# Nanobody mutations against a YdhG-like domain-containing protein

The starting design was a nanobody (VHH) whose three CDR loops rested on a largely helical surface of its target, a YdhG-like domain-containing protein. All structures and binding effects described here were predicted by computation, not measured in a laboratory.

Target sequence: MEVNKVTFNSIDEYISTFPPEVQEKLITIWQVIKEAAPEATEKISYQMSTFAFHGNLVHFAAYKNHIGFYPAPSGIEAFKEDIAQYKGAKGSVQFPLEQPLPYELISKIVKFRVAENENKAKNKKKKEK

Starting nanobody: QVQLQESGGGVVGPGGSLRLACAFSGRTSDILKIAWFRQTPGEERDFVAAIFWRSGFTSYGDFVEGRFTITRDNAKNTVNLQMNFLKPEDTADYYCAATTLDRNYKRYTYWGQGTQVTVSS

Modelled complex:
Amino acid sequence: MEVNKVTFNSIDEYISTFPPEVQEKLITIWQVIKEAAPEATEKISYQMSTFAFHGNLVHFAAYKNHIGFYPAPSGIEAFKEDIAQYKGAKGSVQFPLEQPLPYELISKIVKFRVAENENKAKNKKKKEK
Amino acid sequence: QVQLQESGGGVVGPGGSLRLACAFSGRTSDILKIAWFRQTPGEERDFVAAIFWRSGFTSYGDFVEGRFTITRDNAKNTVNLQMNFLKPEDTADYYCAATTLDRNYKRYTYWGQGTQVTVSS
């Protein structure tokens, strides 16, 4: 059994491994994140799609019955009431595949994380001077 | 296979409005995203707006500045671009384009023939 041997070179390759209906949702989330964070870089890390902008920004992955979205604990806390209906943990929220995904909310969360990382980067540069 | 046809172009004064339509035919289940691009002679195409066919999620080019609205009509297999507060720099050929959920979903594989929009004083 070689569960840990599956690797991907890109988010495109990762998405291509799912059924078409799941692919469409993953591509939509990908585009939502790209629009909200146009300067973020993207990569794949062990079955998770990862965006970075002045550090890790957000991650997402598809599971059997849901999409896992990982906007860091600060993203979860900032949108706690907006995501209250969903299952989640300190740094994650689960969006059921059987329901329409909340793309507008995802966009807002990503924009919050962009601003947060940008501010932290600016504060580091001021401190280093 | 998907075929696209634009309509609604024309001549309008500055500050005016036009409504473009993109009608498409073929396999509706294959459509992922419909977008509008524009092109001035001698320049590269500019992204104007896009809409995901099933989810309705939209995006816009920066120069749109809230002046344009992209909408869809699933029953008529059309995507519309409402253009308000038009400026002379909006003068261009406007094209609709489609991405399908095949190996080319990051590229716009299907294109219409274009419709001319002229904004003149």

Residues are numbered sequentially along each chain, not by an antibody scheme, and all mutations were in the nanobody.

CDR1 placed Leu32 against target Glu24 and Ile27. In CDR2, Phe52, Ser55, Phe57 and Ser59 covered target Thr28, Gln31, Val32, Glu35 and Tyr103, while Arg54 formed a salt bridge with target Glu24. In CDR3, Leu101 met target Pro20, and Tyr105 and Lys106 lay beside target Asp12 and Trp30.

## 1. Position 101

Mutating leucine 101 to glutamate was predicted to destabilize the complex severely. The leucine had rested on target Pro20, whereas the variant had no reliable pose. A carboxylate probably suits neither that nonpolar ring nor the nearby target Glu24.

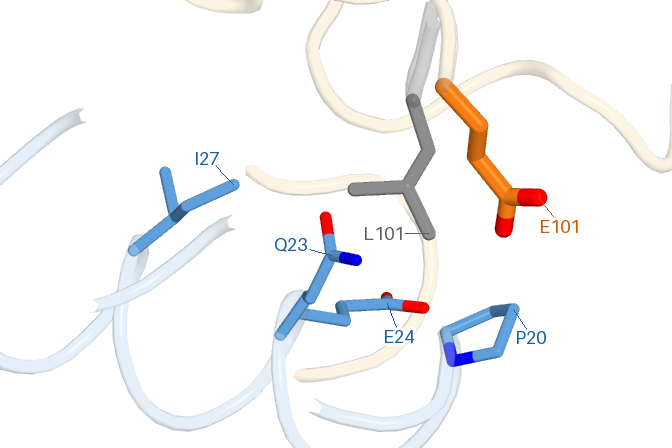
Leucine 101 to glutamate, overlaid on the earlier pose near target Pro20 and Glu24, with the old side chain gray, the new one orange and target residues blue. Each close-up shows one of several predicted models, with close polar atoms joined by dashes; a bond that most other predictions lack is treated as absent in the text.

## 2. Positions 52 and 57

With phenylalanine 52 changed to proline and phenylalanine 57 to tyrosine, the modelled interaction became much weaker. Phe52 had covered target Thr28 and Gln31, and Phe57 target Val32 and Tyr103; the variant could not be placed with confidence. Proline removes an aromatic ring and constrains the backbone, but neither mutation was tested alone.

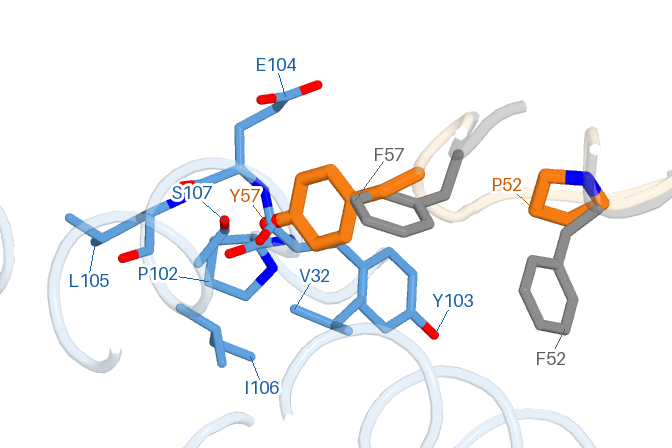
Phenylalanine 52 to proline and phenylalanine 57 to tyrosine, overlaid on the earlier pose near target Val32 and Tyr103.

## 3. Position 105

Changing tyrosine 105 to histidine left predicted binding about the same. The smaller ring lost its packing against target Asp12 but kept the hydrogen bond to it, along with contact with target Ile27 and Trp30. The starting design remained the running best.

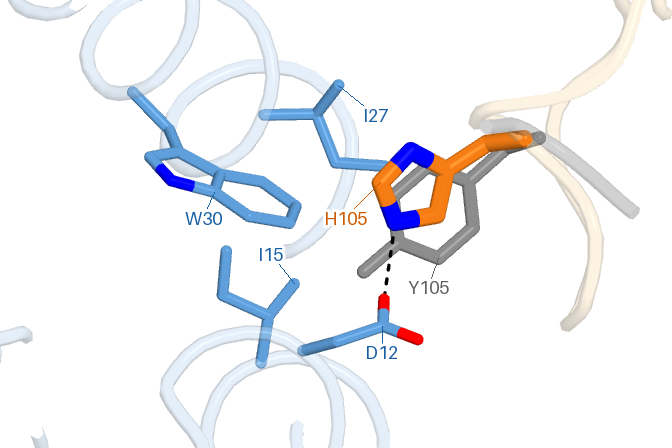
Tyrosine 105 to histidine, with target Asp12, Ile27 and Trp30.

## 4. Position 55

Serine 55 to aspartate made little difference to the modelled interaction and was not kept. Like serine, aspartate touched target Tyr103, and it added hydrogen bonds to that residue and target Thr28. The cost of burying a charge, or binder Lys106 losing contact with target Trp30, may have offset them.

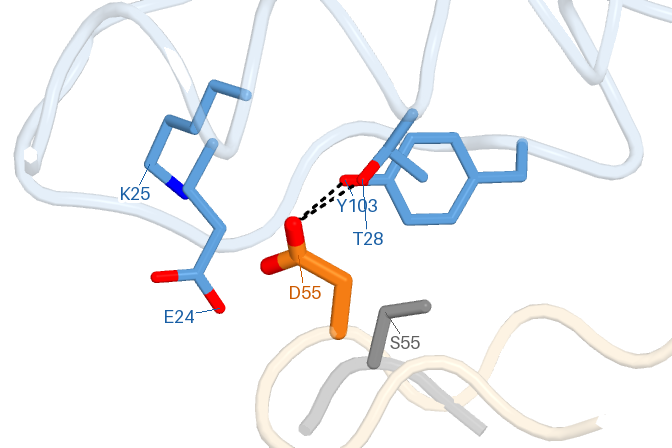
Serine 55 to aspartate, with target Thr28 and Tyr103.

## 5. Positions 32 and 57

Leucine 32 to arginine, combined with phenylalanine 57 to leucine, gave what was expected to be a far weaker binder. No dependable pose emerged. The pair put a charge where leucine had met target Ile27 and removed the ring beside target Val32 and Tyr103; either could have been responsible.

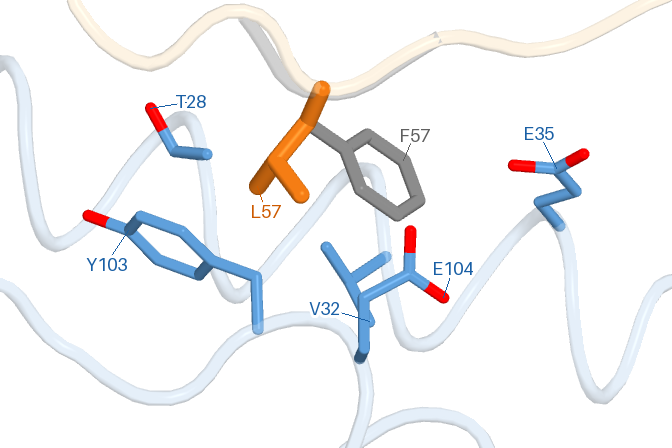
Phenylalanine 57 to leucine, overlaid on the earlier pose near target Val32 and Tyr103.

## 6. Position 105

When tyrosine 105 was mutated to arginine, the modelled interaction weakened. Arginine formed a salt bridge with target Asp12 and hydrogen bonds to its backbone and to target Ser16 and Gln23. However, it no longer lay against target Trp30, and binder Phe57 lost target Tyr103. Since histidine had preserved the Trp30 contact, a ring here may be worth more than extra polar bonds.

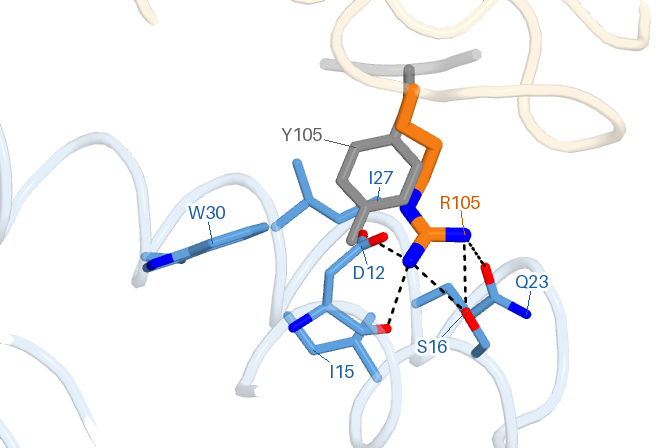
Tyrosine 105 to arginine, with target Asp12, Ser16, Gln23 and Trp30.

## 7. Position 32

Leucine 32 to glutamine was predicted to destabilize the complex greatly. Leucine had sat against target Glu24 and Ile27, and without it the pose was uncertain. Glutamine is similar in size but polar, suggesting that this site needs a hydrophobic side chain.

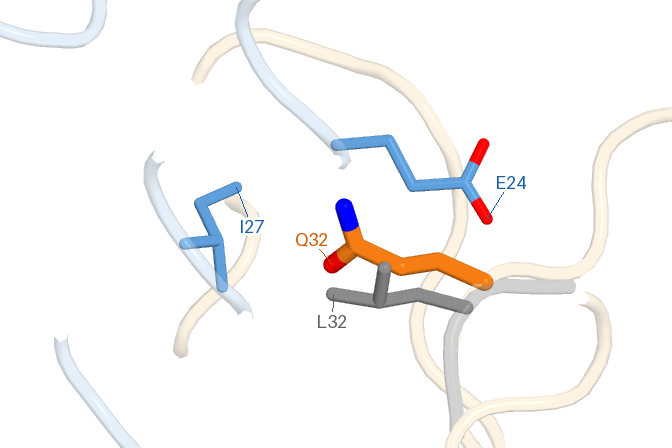
Leucine 32 to glutamine, with target Glu24 and Ile27.

## 8. Positions 52 and 105

Mutating phenylalanine 52 to asparagine and tyrosine 105 to phenylalanine sharply weakened the modelled interaction. No trustworthy pose was found. The variant lacked both the ring over target Thr28 and Gln31 and the hydroxyl available to bond with target Asp12, so the cause could not be isolated.

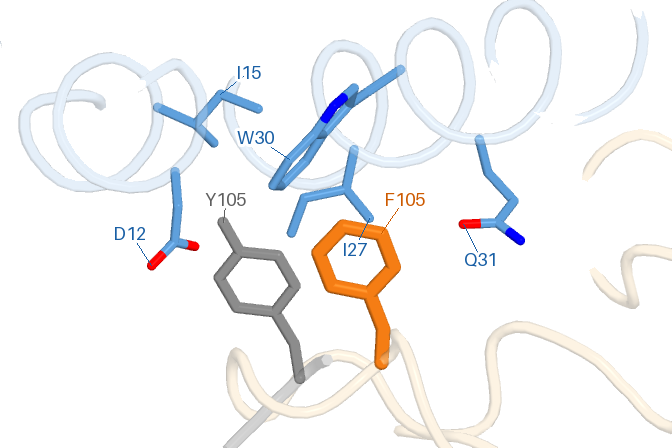
Tyrosine 105 to phenylalanine, with target Asp12, Ile27 and Trp30.

## 9. Position 59

Serine 59 to methionine was expected to bind about as well as the running best. The longer side chain kept contact with target Glu35 and also reached target Gln31, but these polar neighbours presumably offered it little hydrophobic surface. Serine was retained.

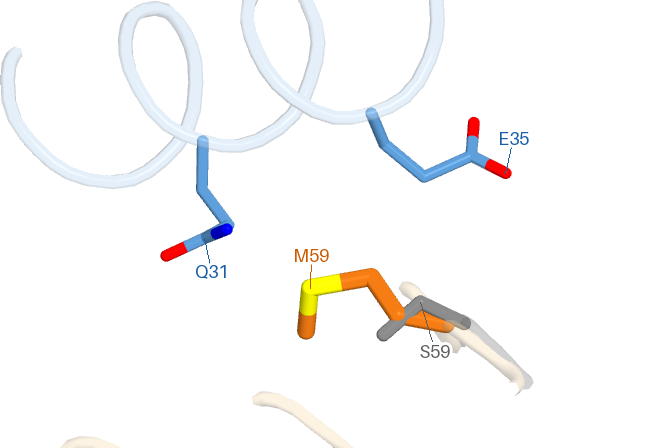
Serine 59 to methionine, with target Gln31 and Glu35.

## 10. Position 55

Replacing serine 55 with arginine produced a far weaker predicted binder. Serine had fitted against target Tyr103, but the variant had no credible placement. Arginine may be too long for this space, and its charge would lie near target Lys25.

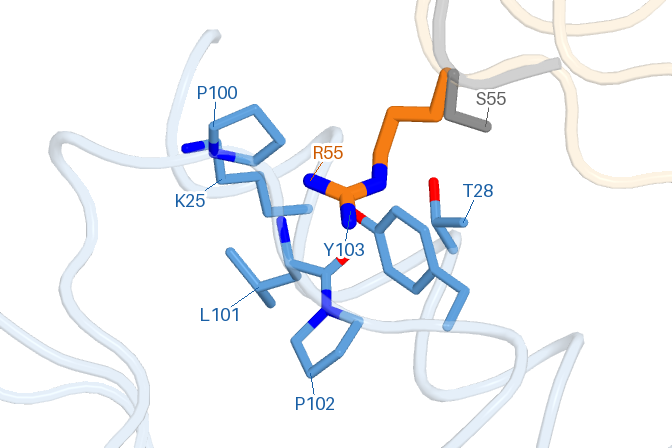
Serine 55 to arginine, overlaid on the earlier pose near target Lys25, Thr28 and Tyr103.

## 11. Position 55

Serine 55 to threonine was predicted to stabilize the complex greatly. Where serine had leaned only on target Tyr103, threonine also nestled against target Glu24, Lys25 and Thr28 and hydrogen bonded to Thr28. Aspartate had bonded to Thr28 without benefit, so the gain probably came from combining a neutral hydroxyl with a space-filling methyl group. This variant became the running best.

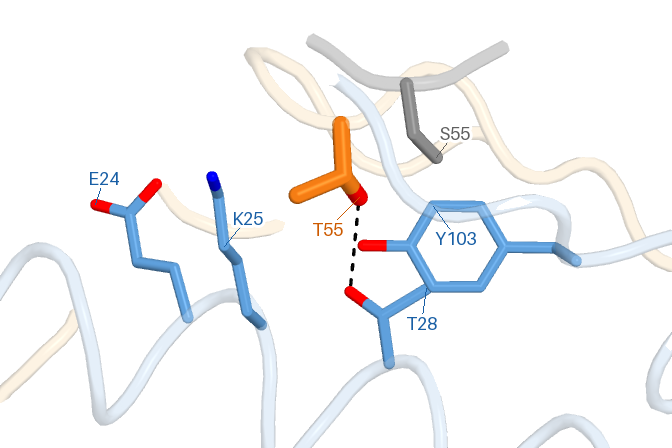
Serine 55 to threonine, with target Glu24, Lys25, Thr28 and Tyr103.

## 12. Positions 55 and 59

Threonine 55 to valine, together with serine 59 to alanine, made the modelled interaction much weaker. Val55 touched only target Tyr103, losing the bond to target Thr28, while Ala59 could not make the hydrogen bond that Ser59 formed with target Glu35 in the running best. The pose shifted: binder Lys33 gained bonds to target Gln31 and Glu35, but binder Leu32, Phe52 and Phe57 each lost some packing. Either hydroxyl, or both, may have held the loop in register.

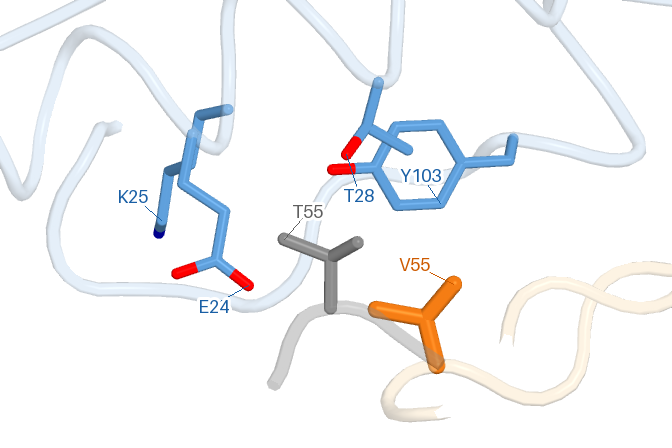
Threonine 55 to valine, with target Glu24, Lys25, Thr28 and Tyr103.

## 13. Position 101

Leucine 101 to tyrosine was expected to give a much weaker binder. In the running best, leucine fitted among target Pro20, Gln23 and Glu24; with tyrosine, the pose could not be established. The rigid, larger ring may not fit there.

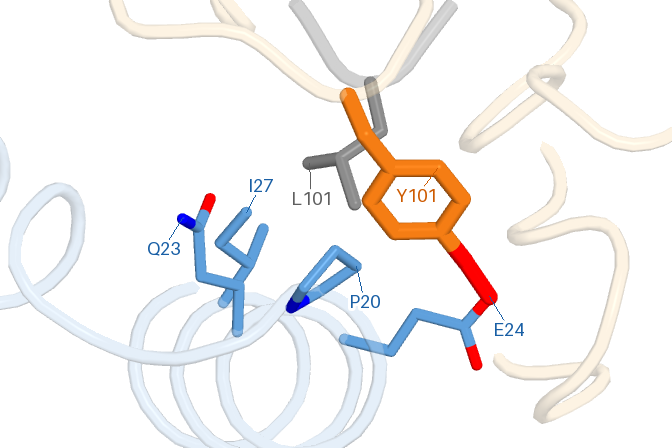
Leucine 101 to tyrosine, with target Pro20, Gln23 and Glu24.

## 14. Positions 57 and 106

With phenylalanine 57 mutated to tyrosine and lysine 106 to arginine, the modelled interaction grew stronger. Tyr57 kept contact with target Thr28, Val32 and Glu35, exchanged target Gln31 for Tyr103, and hydrogen bonded to Glu35. Lys106 had only grazed target Asp12 and Trp30 in the running best. Arg106 pressed against both and formed salt bridges with target Asp12 and Glu42, although it approached the like-charged target Lys34.

Either mutation may have contributed, and both were carried forward. The tolerance of Tyr57 here suggested that proline was the likelier problem in round 2.

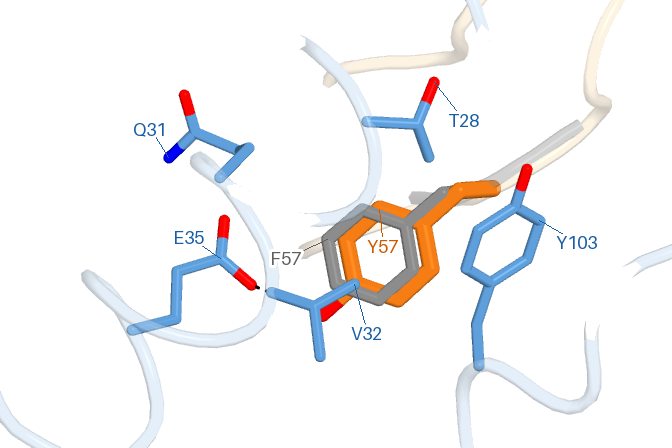
Phenylalanine 57 to tyrosine, with target Thr28, Val32, Glu35 and Tyr103.

## 15. Position 101

On the updated running best, leucine 101 to glutamate was predicted to destabilize the complex heavily. Leucine had contacted target Pro20 and Gln23, and the glutamate variant again lacked a reliable pose. The changes elsewhere apparently could not compensate for a charge here.

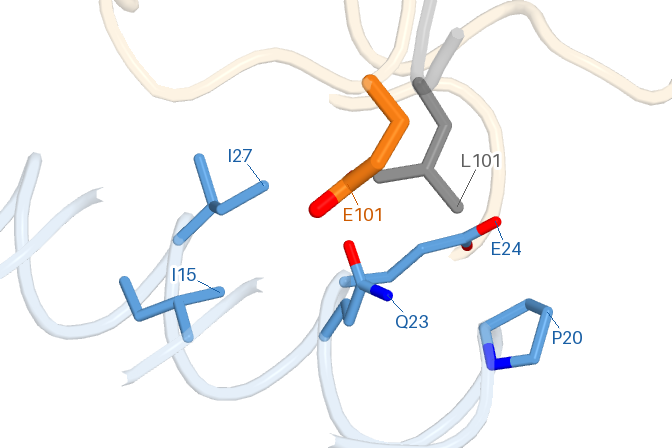
Leucine 101 to glutamate, overlaid on the earlier pose near target Pro20, Gln23 and Glu24.

## 16. Position 55

Reverting threonine 55 to serine weakened the modelled interaction. Serine only brushed target Thr28 and Tyr103, losing the hydrogen bond and the packing on target Glu24 and Lys25, while binder Tyr57 lost packing on target Glu35. This supported a role for the methyl group, and threonine stayed.

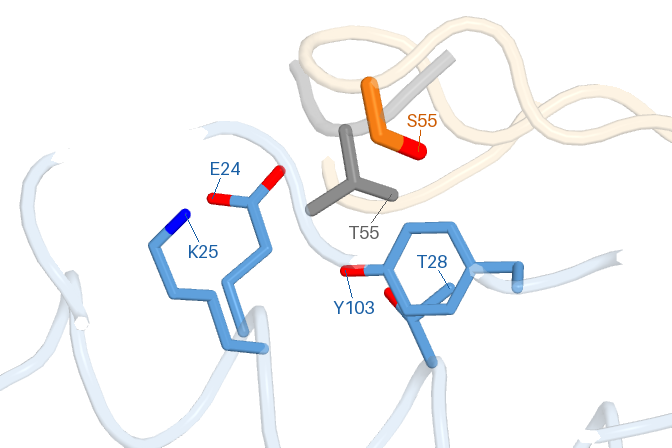
Threonine 55 to serine, with target Glu24, Lys25, Thr28 and Tyr103.

## The final design and what the target favors

The best design came from round 14 and carried serine 55 to threonine, phenylalanine 57 to tyrosine and lysine 106 to arginine. It was expected to be a far stronger binder than the start, with a confidently modelled interface.

Final nanobody: QVQLQESGGGVVGPGGSLRLACAFSGRTSDILKIAWFRQTPGEERDFVAAIFWRTGYTSYGDFVEGRFTITRDNAKNTVNLQMNFLKPEDTADYYCAATTLDRNYRRYTYWGQGTQVTVSS

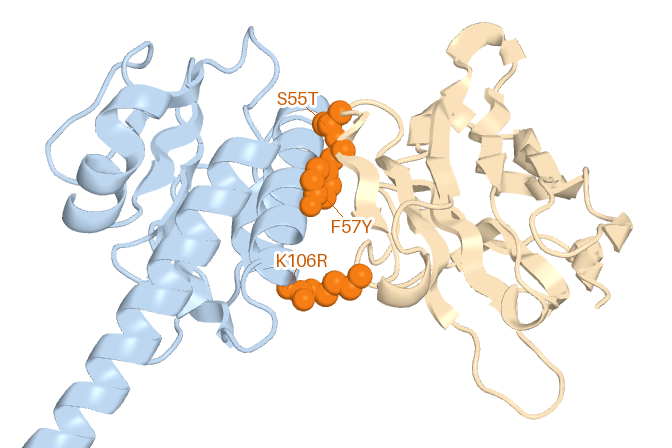
The whole final complex, with the target pale blue, the nanobody pale orange and side chains that differ from the start as orange spheres.

The predictions favored hydrophobic cover of the target's helical face, edged with polar bonds. Binder Leu32 suited target Ile27, and binder Leu101 suited target Pro20. Binder Phe52 covered target Ile27, Thr28 and Gln31, though its replacements were tested only in pairs. The clearest gain was at position 55, where small, branched, hydroxyl-bearing threonine fitted between target Thr28 and Tyr103. Position 105 favored a hydrogen-bonding ring, tyrosine or histidine, beside target Asp12 and Trp30.

Around this core, binder Tyr57 and Ser59 bonded to target Glu35, while binder Arg54 paired with target Glu24 and binder Arg106 with target Asp12 and Glu42. The predictions argued against glutamine at 32, glutamate or tyrosine at 101, arginine at 55 or 105, and removing the hydroxyls at 55 and 59 together.